The target is a bacterial Mor transcription activator domain-containing protein.

Target sequence: MSDVLVEFIREEIYQEGMRRGLDPKNALDTASVVEARIRQTFGGHEMYIHAMKKGARNQLIFADFSGNNHDQVCLKWGISRRTLQRIVADSYGAR

Starting nanobody, numbered sequentially along the chain: EVKLVESGGGLVQPGGSLRLSCAASGSISSFYVMGWYRQTPGKQRDLVADILRYGSTFYGDSVKGRFTISRDNTKNTVYLQMNSLKPEDTAVYYCYGYLSYSEDYWGQGTQVTVSS

Here is the predicted structure of the unmutated complex.
Amino acid sequence: MSDVLVEFIREEIYQEGMRRGLDPKNALDTASVVEARIRQTFGGHEMYIHAMKKGARNQLIFADFSGNNHDQVCLKWGISRRTLQRIVADSYGAR
Amino acid sequence: EVKLVESGGGLVQPGGSLRLSCAASGSISSFYVMGWYRQTPGKQRDLVADILRYGSTFYGDSVKGRFTISRDNTKNTVYLQMNSLKPEDTAVYYCYGYLSYSEDYWGQGTQVTVSS
Repeated sequence: MSDVLVEFIREEIYQEGMRRGLDPKNALDTASVVEARIRQTFGGHEMYIHAMKKGARNQLIFADFSGNNHDQVCLKWGISRRTLQRIVADSYGAR
Repeated sequence: EVKLVESGGGLVQPGGSLRLSCAASGSISSFYVMGWYRQTPGKQRDLVADILRYGSTFYGDSVKGRFTISRDNTKNTVYLQMNSLKPEDTAVYYCYGYLSYSEDYWGQGTQVTVSS
């Protein structure tokens, strides 16, 4: 697993912890421990990461959406505002 | 061992601007996060802003849109540009660096006073 991937995961854990209101020191320490565990467990091995299926991705996108954070959700997931509106409509309609 | 030294604090009127600098004795590119905290007497240090190794930033809610964090790896320096200052921004500002689990560093602090 490349250092870039593991460092990306560490940063994503920190940023998500901060968005959820974790204390900054606790969020940093959590991300650092997870990074260390990933390196200990998978270091020196090659692996392939399969792309996420759109259905599973869309569930996470819907869970992030609060009704008034369109731009933030679109930026985070790399989707258009039209795509977000469709995901939201599908999720409410599929209930 | 890394030393962090703040500068740029001072007295400023409401609506004014200041730029804080934090010079590091070692390479700042080694830090997972560098940033700024502030503290008023009797309170805990609050995160003001930080910047991750690859440039992502986080800002405390009370400073979003007014403060900008940046860094210059060639000068080993992190900056906090503070605009539209308010009396409630009065605090001691500390530079902070997180290197690894339980290995972090604090500067000595620089006073910022916003008073009419």

All structures and binding effects here are a computational model's best guesses, not measurements.

The first variant makes the edit Y98→A in the binder's CDR3. Y98 lies against the target's K25, L28 and S32 and hydrogen-bonds to D29, S32 and the L28 backbone. Here's what the edit does: it lowers predicted affinity. No reliable bound structure emerges, probably because alanine lacks both the ring and its hydroxyl. The starting design remains the template, which only a better variant replaces.

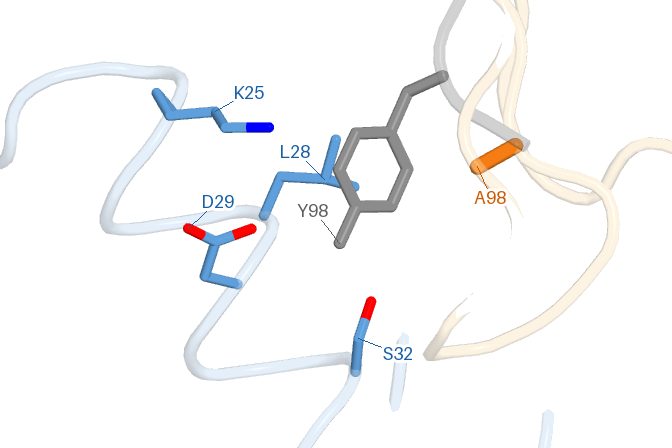
Y98→A, with the old side chain gray, the new one orange, and target K25, L28, D29 and S32 blue. Here and below, any dashes link polar atoms that lie close in one sampled model; the description keeps to bonds found in a majority of the models.

Next come Y32→K in CDR1 and Y101→P in CDR3. Y32 touches target R10 and hydrogen-bonds to E35, while Y101 rests on target D29 and V33. Predicted affinity increases, and both edits enter the template. K32 forms a salt bridge with E35, despite lying against the positive R10. P101 touches target D29 and S32, and its backbone hydrogen-bonds to K25. Either edit could be responsible.

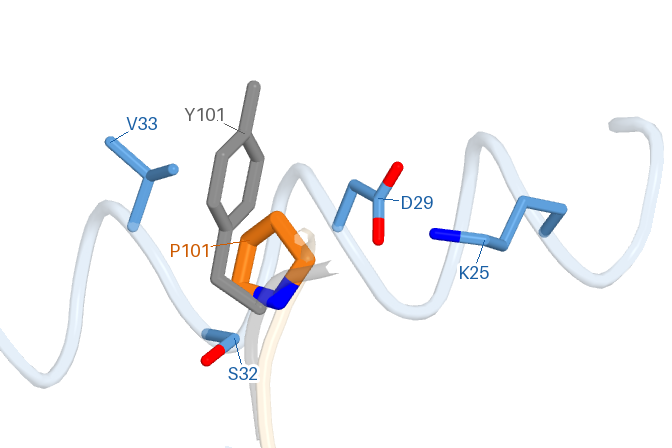
Y101→P beside target K25, D29, S32 and V33.

V33→A shrinks a CDR1 residue touching target L28, and F58→W enlarges a CDR2 ring on target M18. The pair is a predicted gain for binding and is carried forward. Both positions keep their partners, while target K25 gains contact with binder Y98 and loses a salt bridge to binder D104. Tryptophan may cover the methionine better, but neither edit is tested alone.

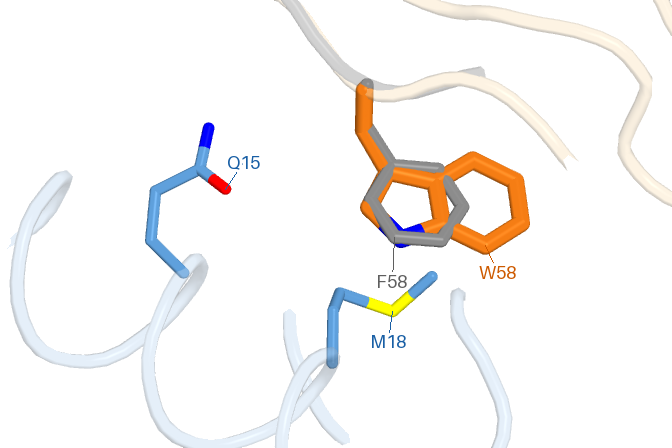
F58→W beside target Q15 and M18.

Y98→L and P101→Y replace two CDR3 residues that both contact target K25, D29 and S32. The computed verdict is much weaker binding than the template's, with no dependable placement. Since the starting design accommodates Y101, the loss of Y98 is the likelier cause.

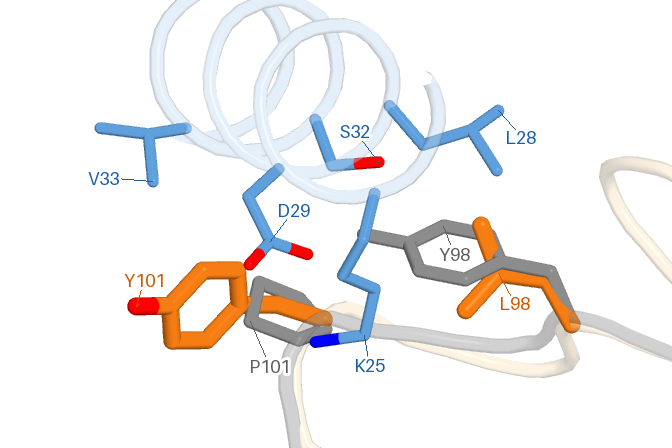
P101→Y and Y98→L overlaid on the template's pose, near target K25, L28, D29, S32 and V33.

Y96→F and Y98→F each remove a hydroxyl from CDR3. Y96 only grazes target K25 and L28, whereas Y98 hydrogen-bonds to L28, D29 and S32. Together, the edits lower predicted affinity. F96 still brushes L28, and F98 rests on L28 and S32 without the hydrogen bonds. Their loss probably outweighs new polar contacts from binder K32 and D104.

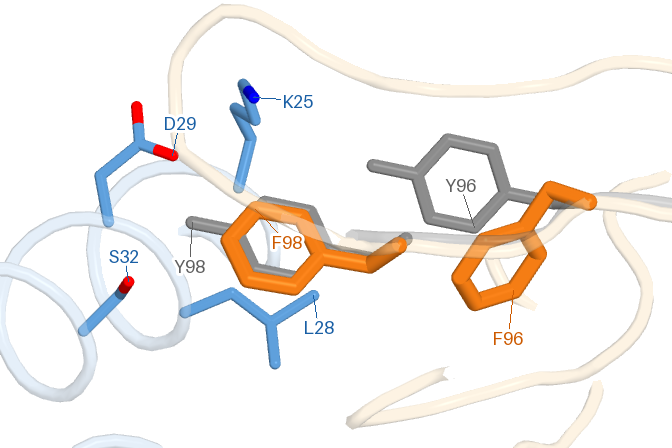
Y98→F and Y96→F with target K25, L28, D29 and S32.

S56→R changes a CDR2 serine that hydrogen-bonds to target Q15, and Y98→W changes the ring lying on target K25, L28 and S32. This variant's predicted affinity drops sharply, and the model cannot settle on a complex. Either larger side chain might crowd the interface.

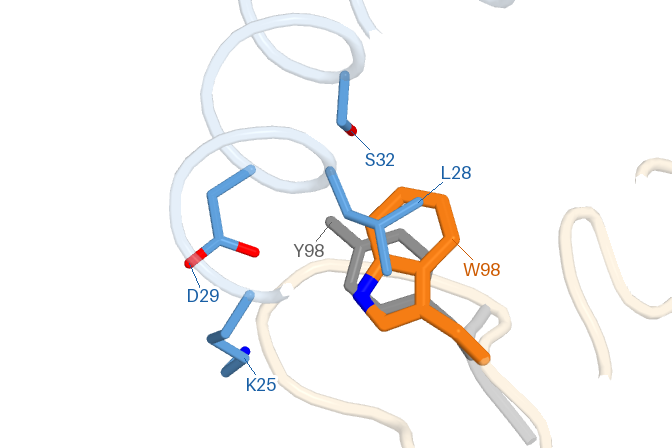
Y98→W with target K25, L28, D29 and S32.

D50→Y replaces a CDR2 residue that touches and hydrogen-bonds to target Y14, while D104→R replaces a CDR3 residue now just skimming K25. The combination is a large predicted loss, with no trustworthy binding geometry. D50 has more contact to lose, making its replacement the stronger suspect.

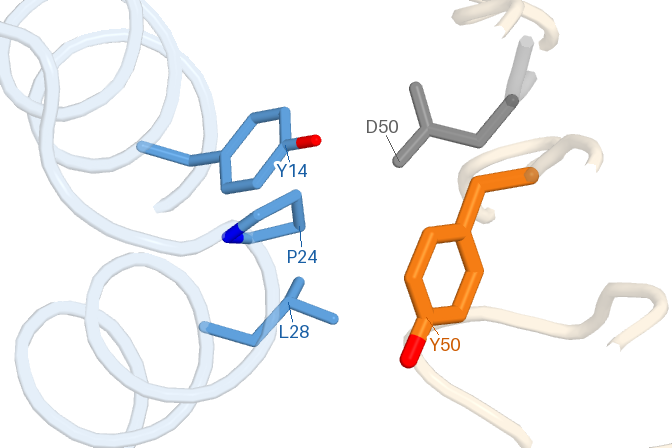
D50→Y near target Y14, P24 and L28.

Y54→K is paired with P101→H. In CDR2, Y54 lies against target E7 and E11 and hydrogen-bonds to both; P101 sits on target D29 and S32. Binding is predicted to be far weaker than the template's, and the binder's position becomes uncertain. A positive charge near two glutamates is apparently not enough, though the histidine clouds that reading.

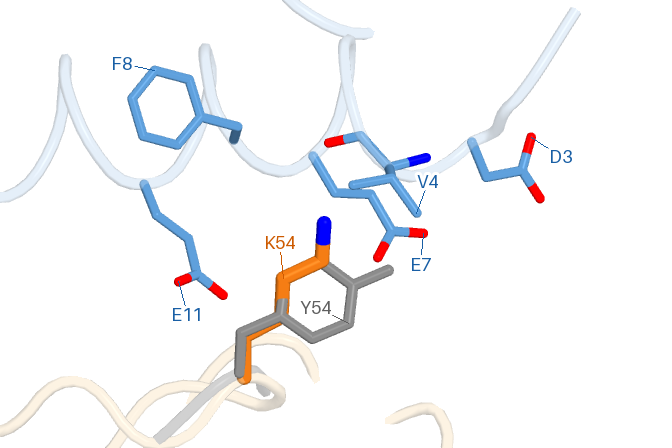
Y54→K overlaid on the template's pose, near target V4, E7, F8 and E11.

P101→E and D104→P alter the proline on target D29 and S32 and the aspartate at the fringe of K25. Here's what they do: they greatly lower predicted affinity. There is no credible complex to inspect, but glutamate could repel D29, and moving the proline could reshape CDR3.

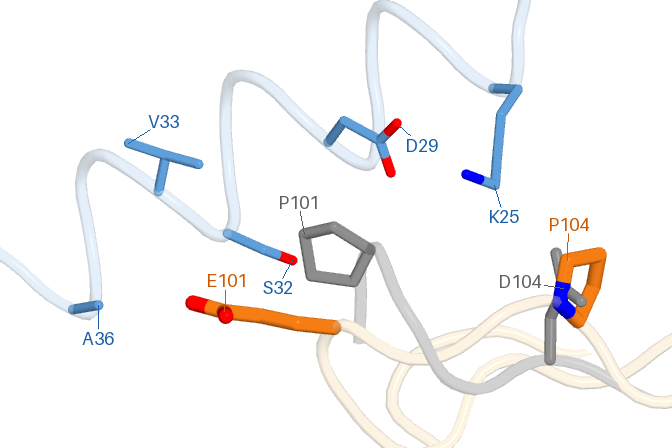
P101→E and D104→P overlaid on the template's pose, near target K25, D29, S32 and V33.

L52→F enlarges a CDR2 side chain nestled against target E11 and Y14. The variant's predicted affinity decreases. F52 keeps both partners and reaches target L28, but binder A33 loses L28, and binder R53 and Y54 lose hydrogen bonds to target E11 and E7, respectively. The ring seems to make room at its neighbours' expense.

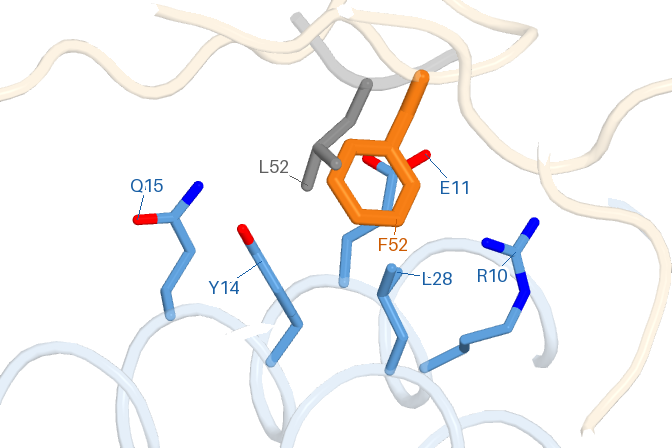
L52→F among target R10, E11, Y14, Q15 and L28.

K32→Y restores tyrosine where lysine pairs with target E35, and W58→I replaces the ring on target M18. This is a loss for modelled binding. Y32 touches target R10 but no longer engages E35. I58 meets target Y14, Q15 and M18, while binder A33 loses L28 and binder Y54 loses its hydrogen bond to E7. The missing salt bridge may matter, as may the smaller side chain at 58.

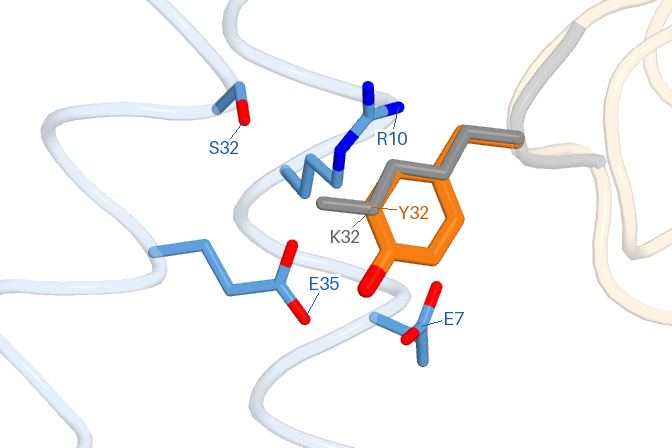
K32→Y with target E7, R10, S32 and E35.

S102→D adds a charge at a CDR3 position with no consistent target contact. The prediction is essentially unchanged binding, so the template keeps serine. Aspartate finds no lasting partner either, which probably explains the tolerance.

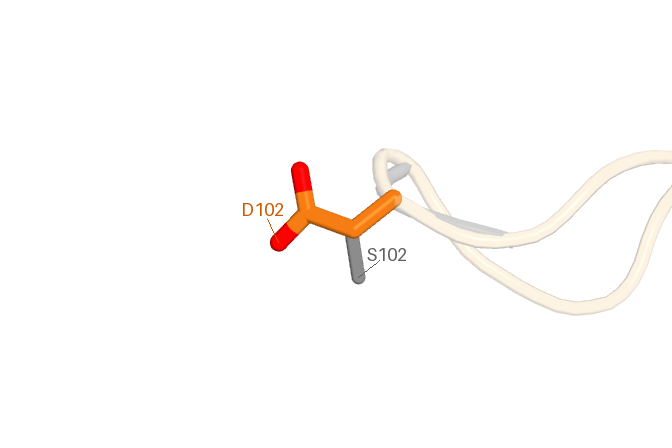
S102→D, with no target residue near enough to draw.

Y98→S puts a short, hydroxyl-bearing side chain in place of the tyrosine spanning target K25, L28, D29 and S32. The edit sharply lowers predicted affinity and leaves no convincing pose. A hydroxyl presumably needs the ring to carry it within reach of its partners.

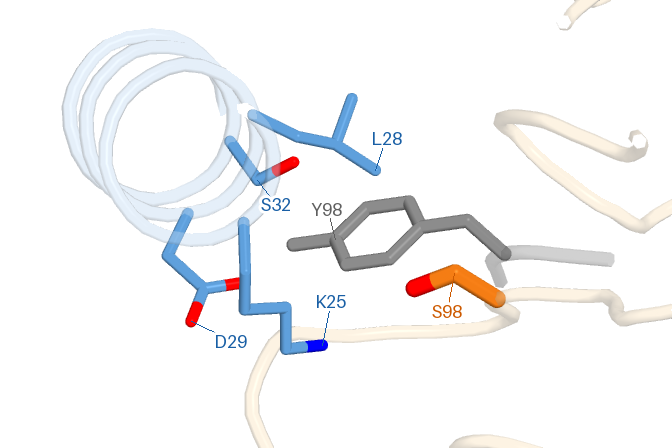
Y98→S with target K25, L28, D29 and S32.

Y54→D swaps the ring lying on target E7 and E11 for a small acid. Expected affinity falls steeply, and the binder cannot be placed reliably. Lost packing and repulsion from the two glutamates are both plausible causes.

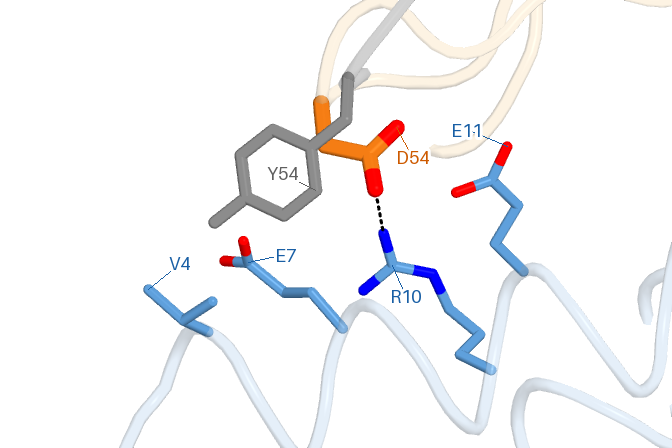
Y54→D near target V4, E7, R10 and E11.

S56→T and Y98→L change the hydrogen-bond partners of target Q15 and of target L28, D29 and S32, respectively. The pair is a large loss for predicted binding. T56 touches Q15 and L98 meets target P24, K25 and L28, but neither forms hydrogen bonds. Binder K32 also trades its E35 salt bridge for contact with L28, suggesting that the interface slips without these polar anchors.

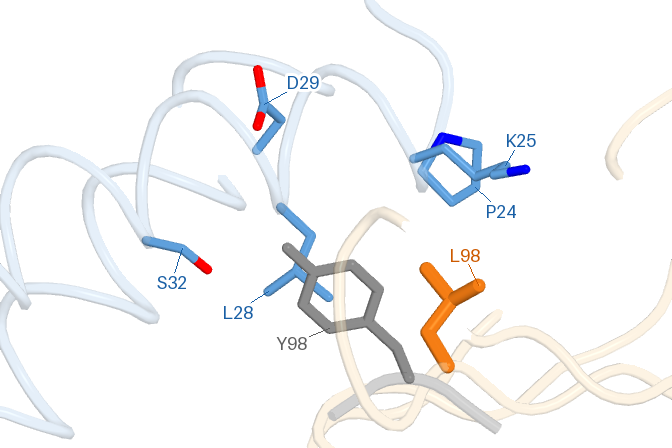
Y98→L with target P24, K25, L28, D29 and S32.

P101→R replaces the proline that contacts target K25, D29 and S32. The computed call is weaker binding than the template's. R101 touches target D29 and V33 without forming a salt bridge, and the backbone bond to K25 disappears. Binder T57 gains a hydrogen bond to target Q15, but binder Y98 loses its bond to the L28 backbone. Proline may help by holding CDR3 in shape.

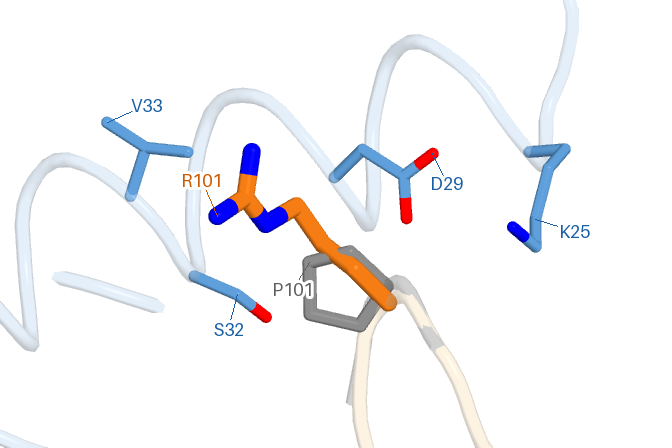
P101→R beside target K25, D29, S32 and V33.

D50→P and D104→S remove the aspartate bonded to target Y14 and the one grazing target K25. These edits greatly lower predicted affinity, leaving the complex unresolved. Proline cannot supply that hydrogen bond and may distort the backbone, although D104→S could contribute.

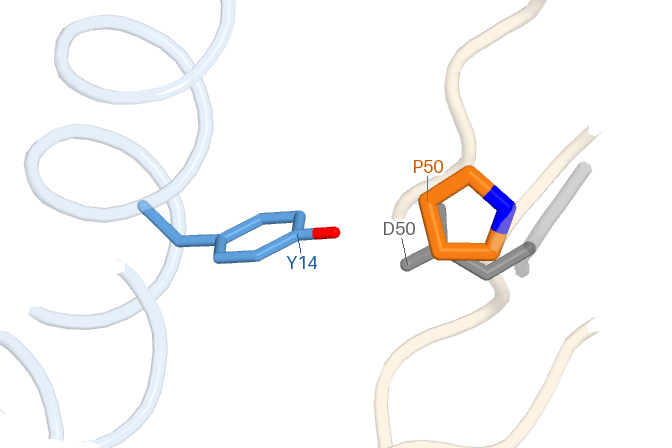
D50→P beside target Y14.

A33→Y enlarges the residue touching target L28, while Y98→S shrinks the one covering target K25, L28 and S32. The variant's predicted affinity plunges, with no clear bound arrangement. Y98→S does similar damage alone, so this says little about Y33 except that it offers no rescue.

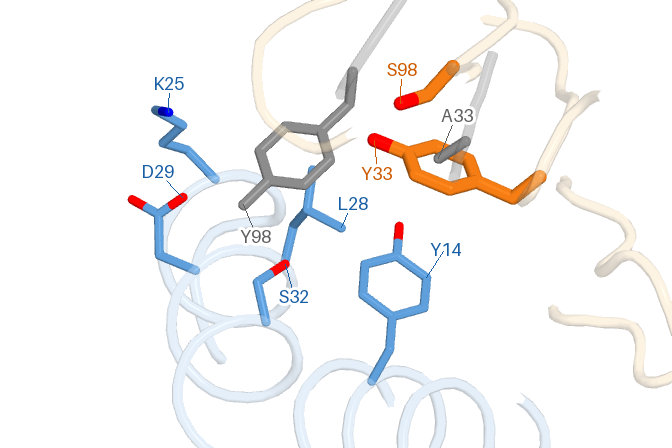
Y98→S and A33→Y with target Y14, K25, L28, D29 and S32.

Y54→L puts a branched hydrocarbon where tyrosine lies on target E7 and E11 and hydrogen-bonds to both. Binding is predicted to improve, and this becomes the template. L54 gives up the hydrogen bond to E7 but keeps the packing and the backbone bond to E11, and adds target F8. Binder S56 and T57 gain hydrogen bonds to target E11 and Q15, respectively, and binder R53 is no longer close to the target's like-charged R10. Nonpolar fit seems to matter more here than a hydroxyl.

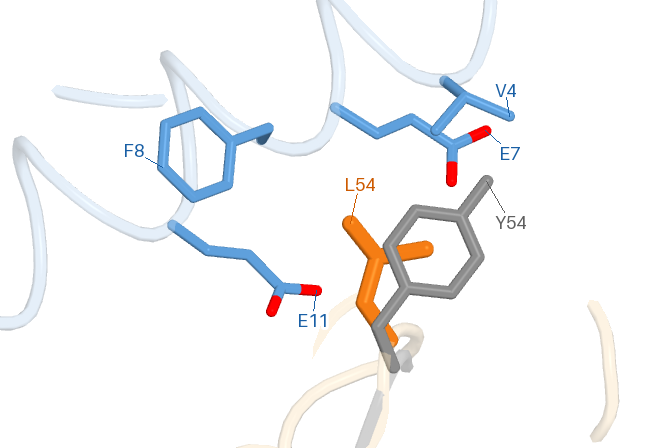
Y54→L with target V4, E7, F8 and E11.

The best design carries Y32→K, V33→A, Y54→L, F58→W and Y101→P. It is predicted to bind far better than the start, with moderate confidence in the modelled interface.

Final sequence: EVKLVESGGGLVQPGGSLRLSCAASGSISSFKAMGWYRQTPGKQRDLVADILRLGSTWYGDSVKGRFTISRDNTKNTVYLQMNSLKPEDTAVYYCYGYLSPSEDYWGQGTQVTVSS

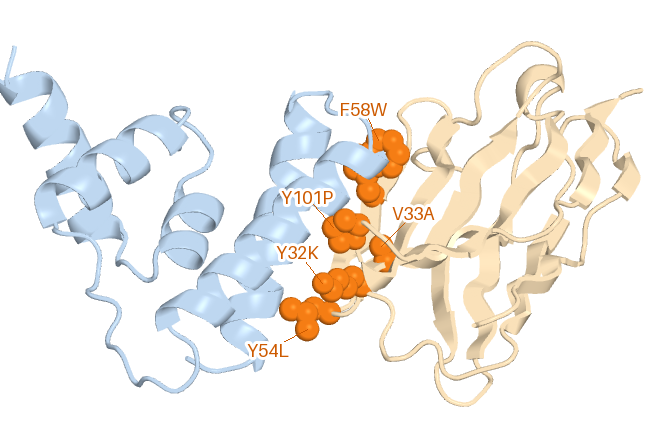
The final complex, with the target pale blue, the binder pale orange, and side chains that differ from the start as orange spheres.

Against this target, the predictions most consistently favor tyrosine at binder position 98, where it lies on target K25 and L28 and hydrogen-bonds to D29, S32 and the L28 backbone. Nearby, they prefer proline at 101 to arginine. In CDR2, they favor leucine at 54 against target E7, F8 and E11, and leucine at 52 against E11 and Y14.

Paired edits give less direct support for lysine at 32 opposite target E35, a small residue at 33 on L28, aspartate at 50 for Y14, serine at 56 for Q15, and tryptophan at 58 on M18. The predictions argue against replacing Y98, putting an acid at 54, adding aromatic bulk at 52, or assuming that a positive side chain will help just because an acidic target residue is nearby.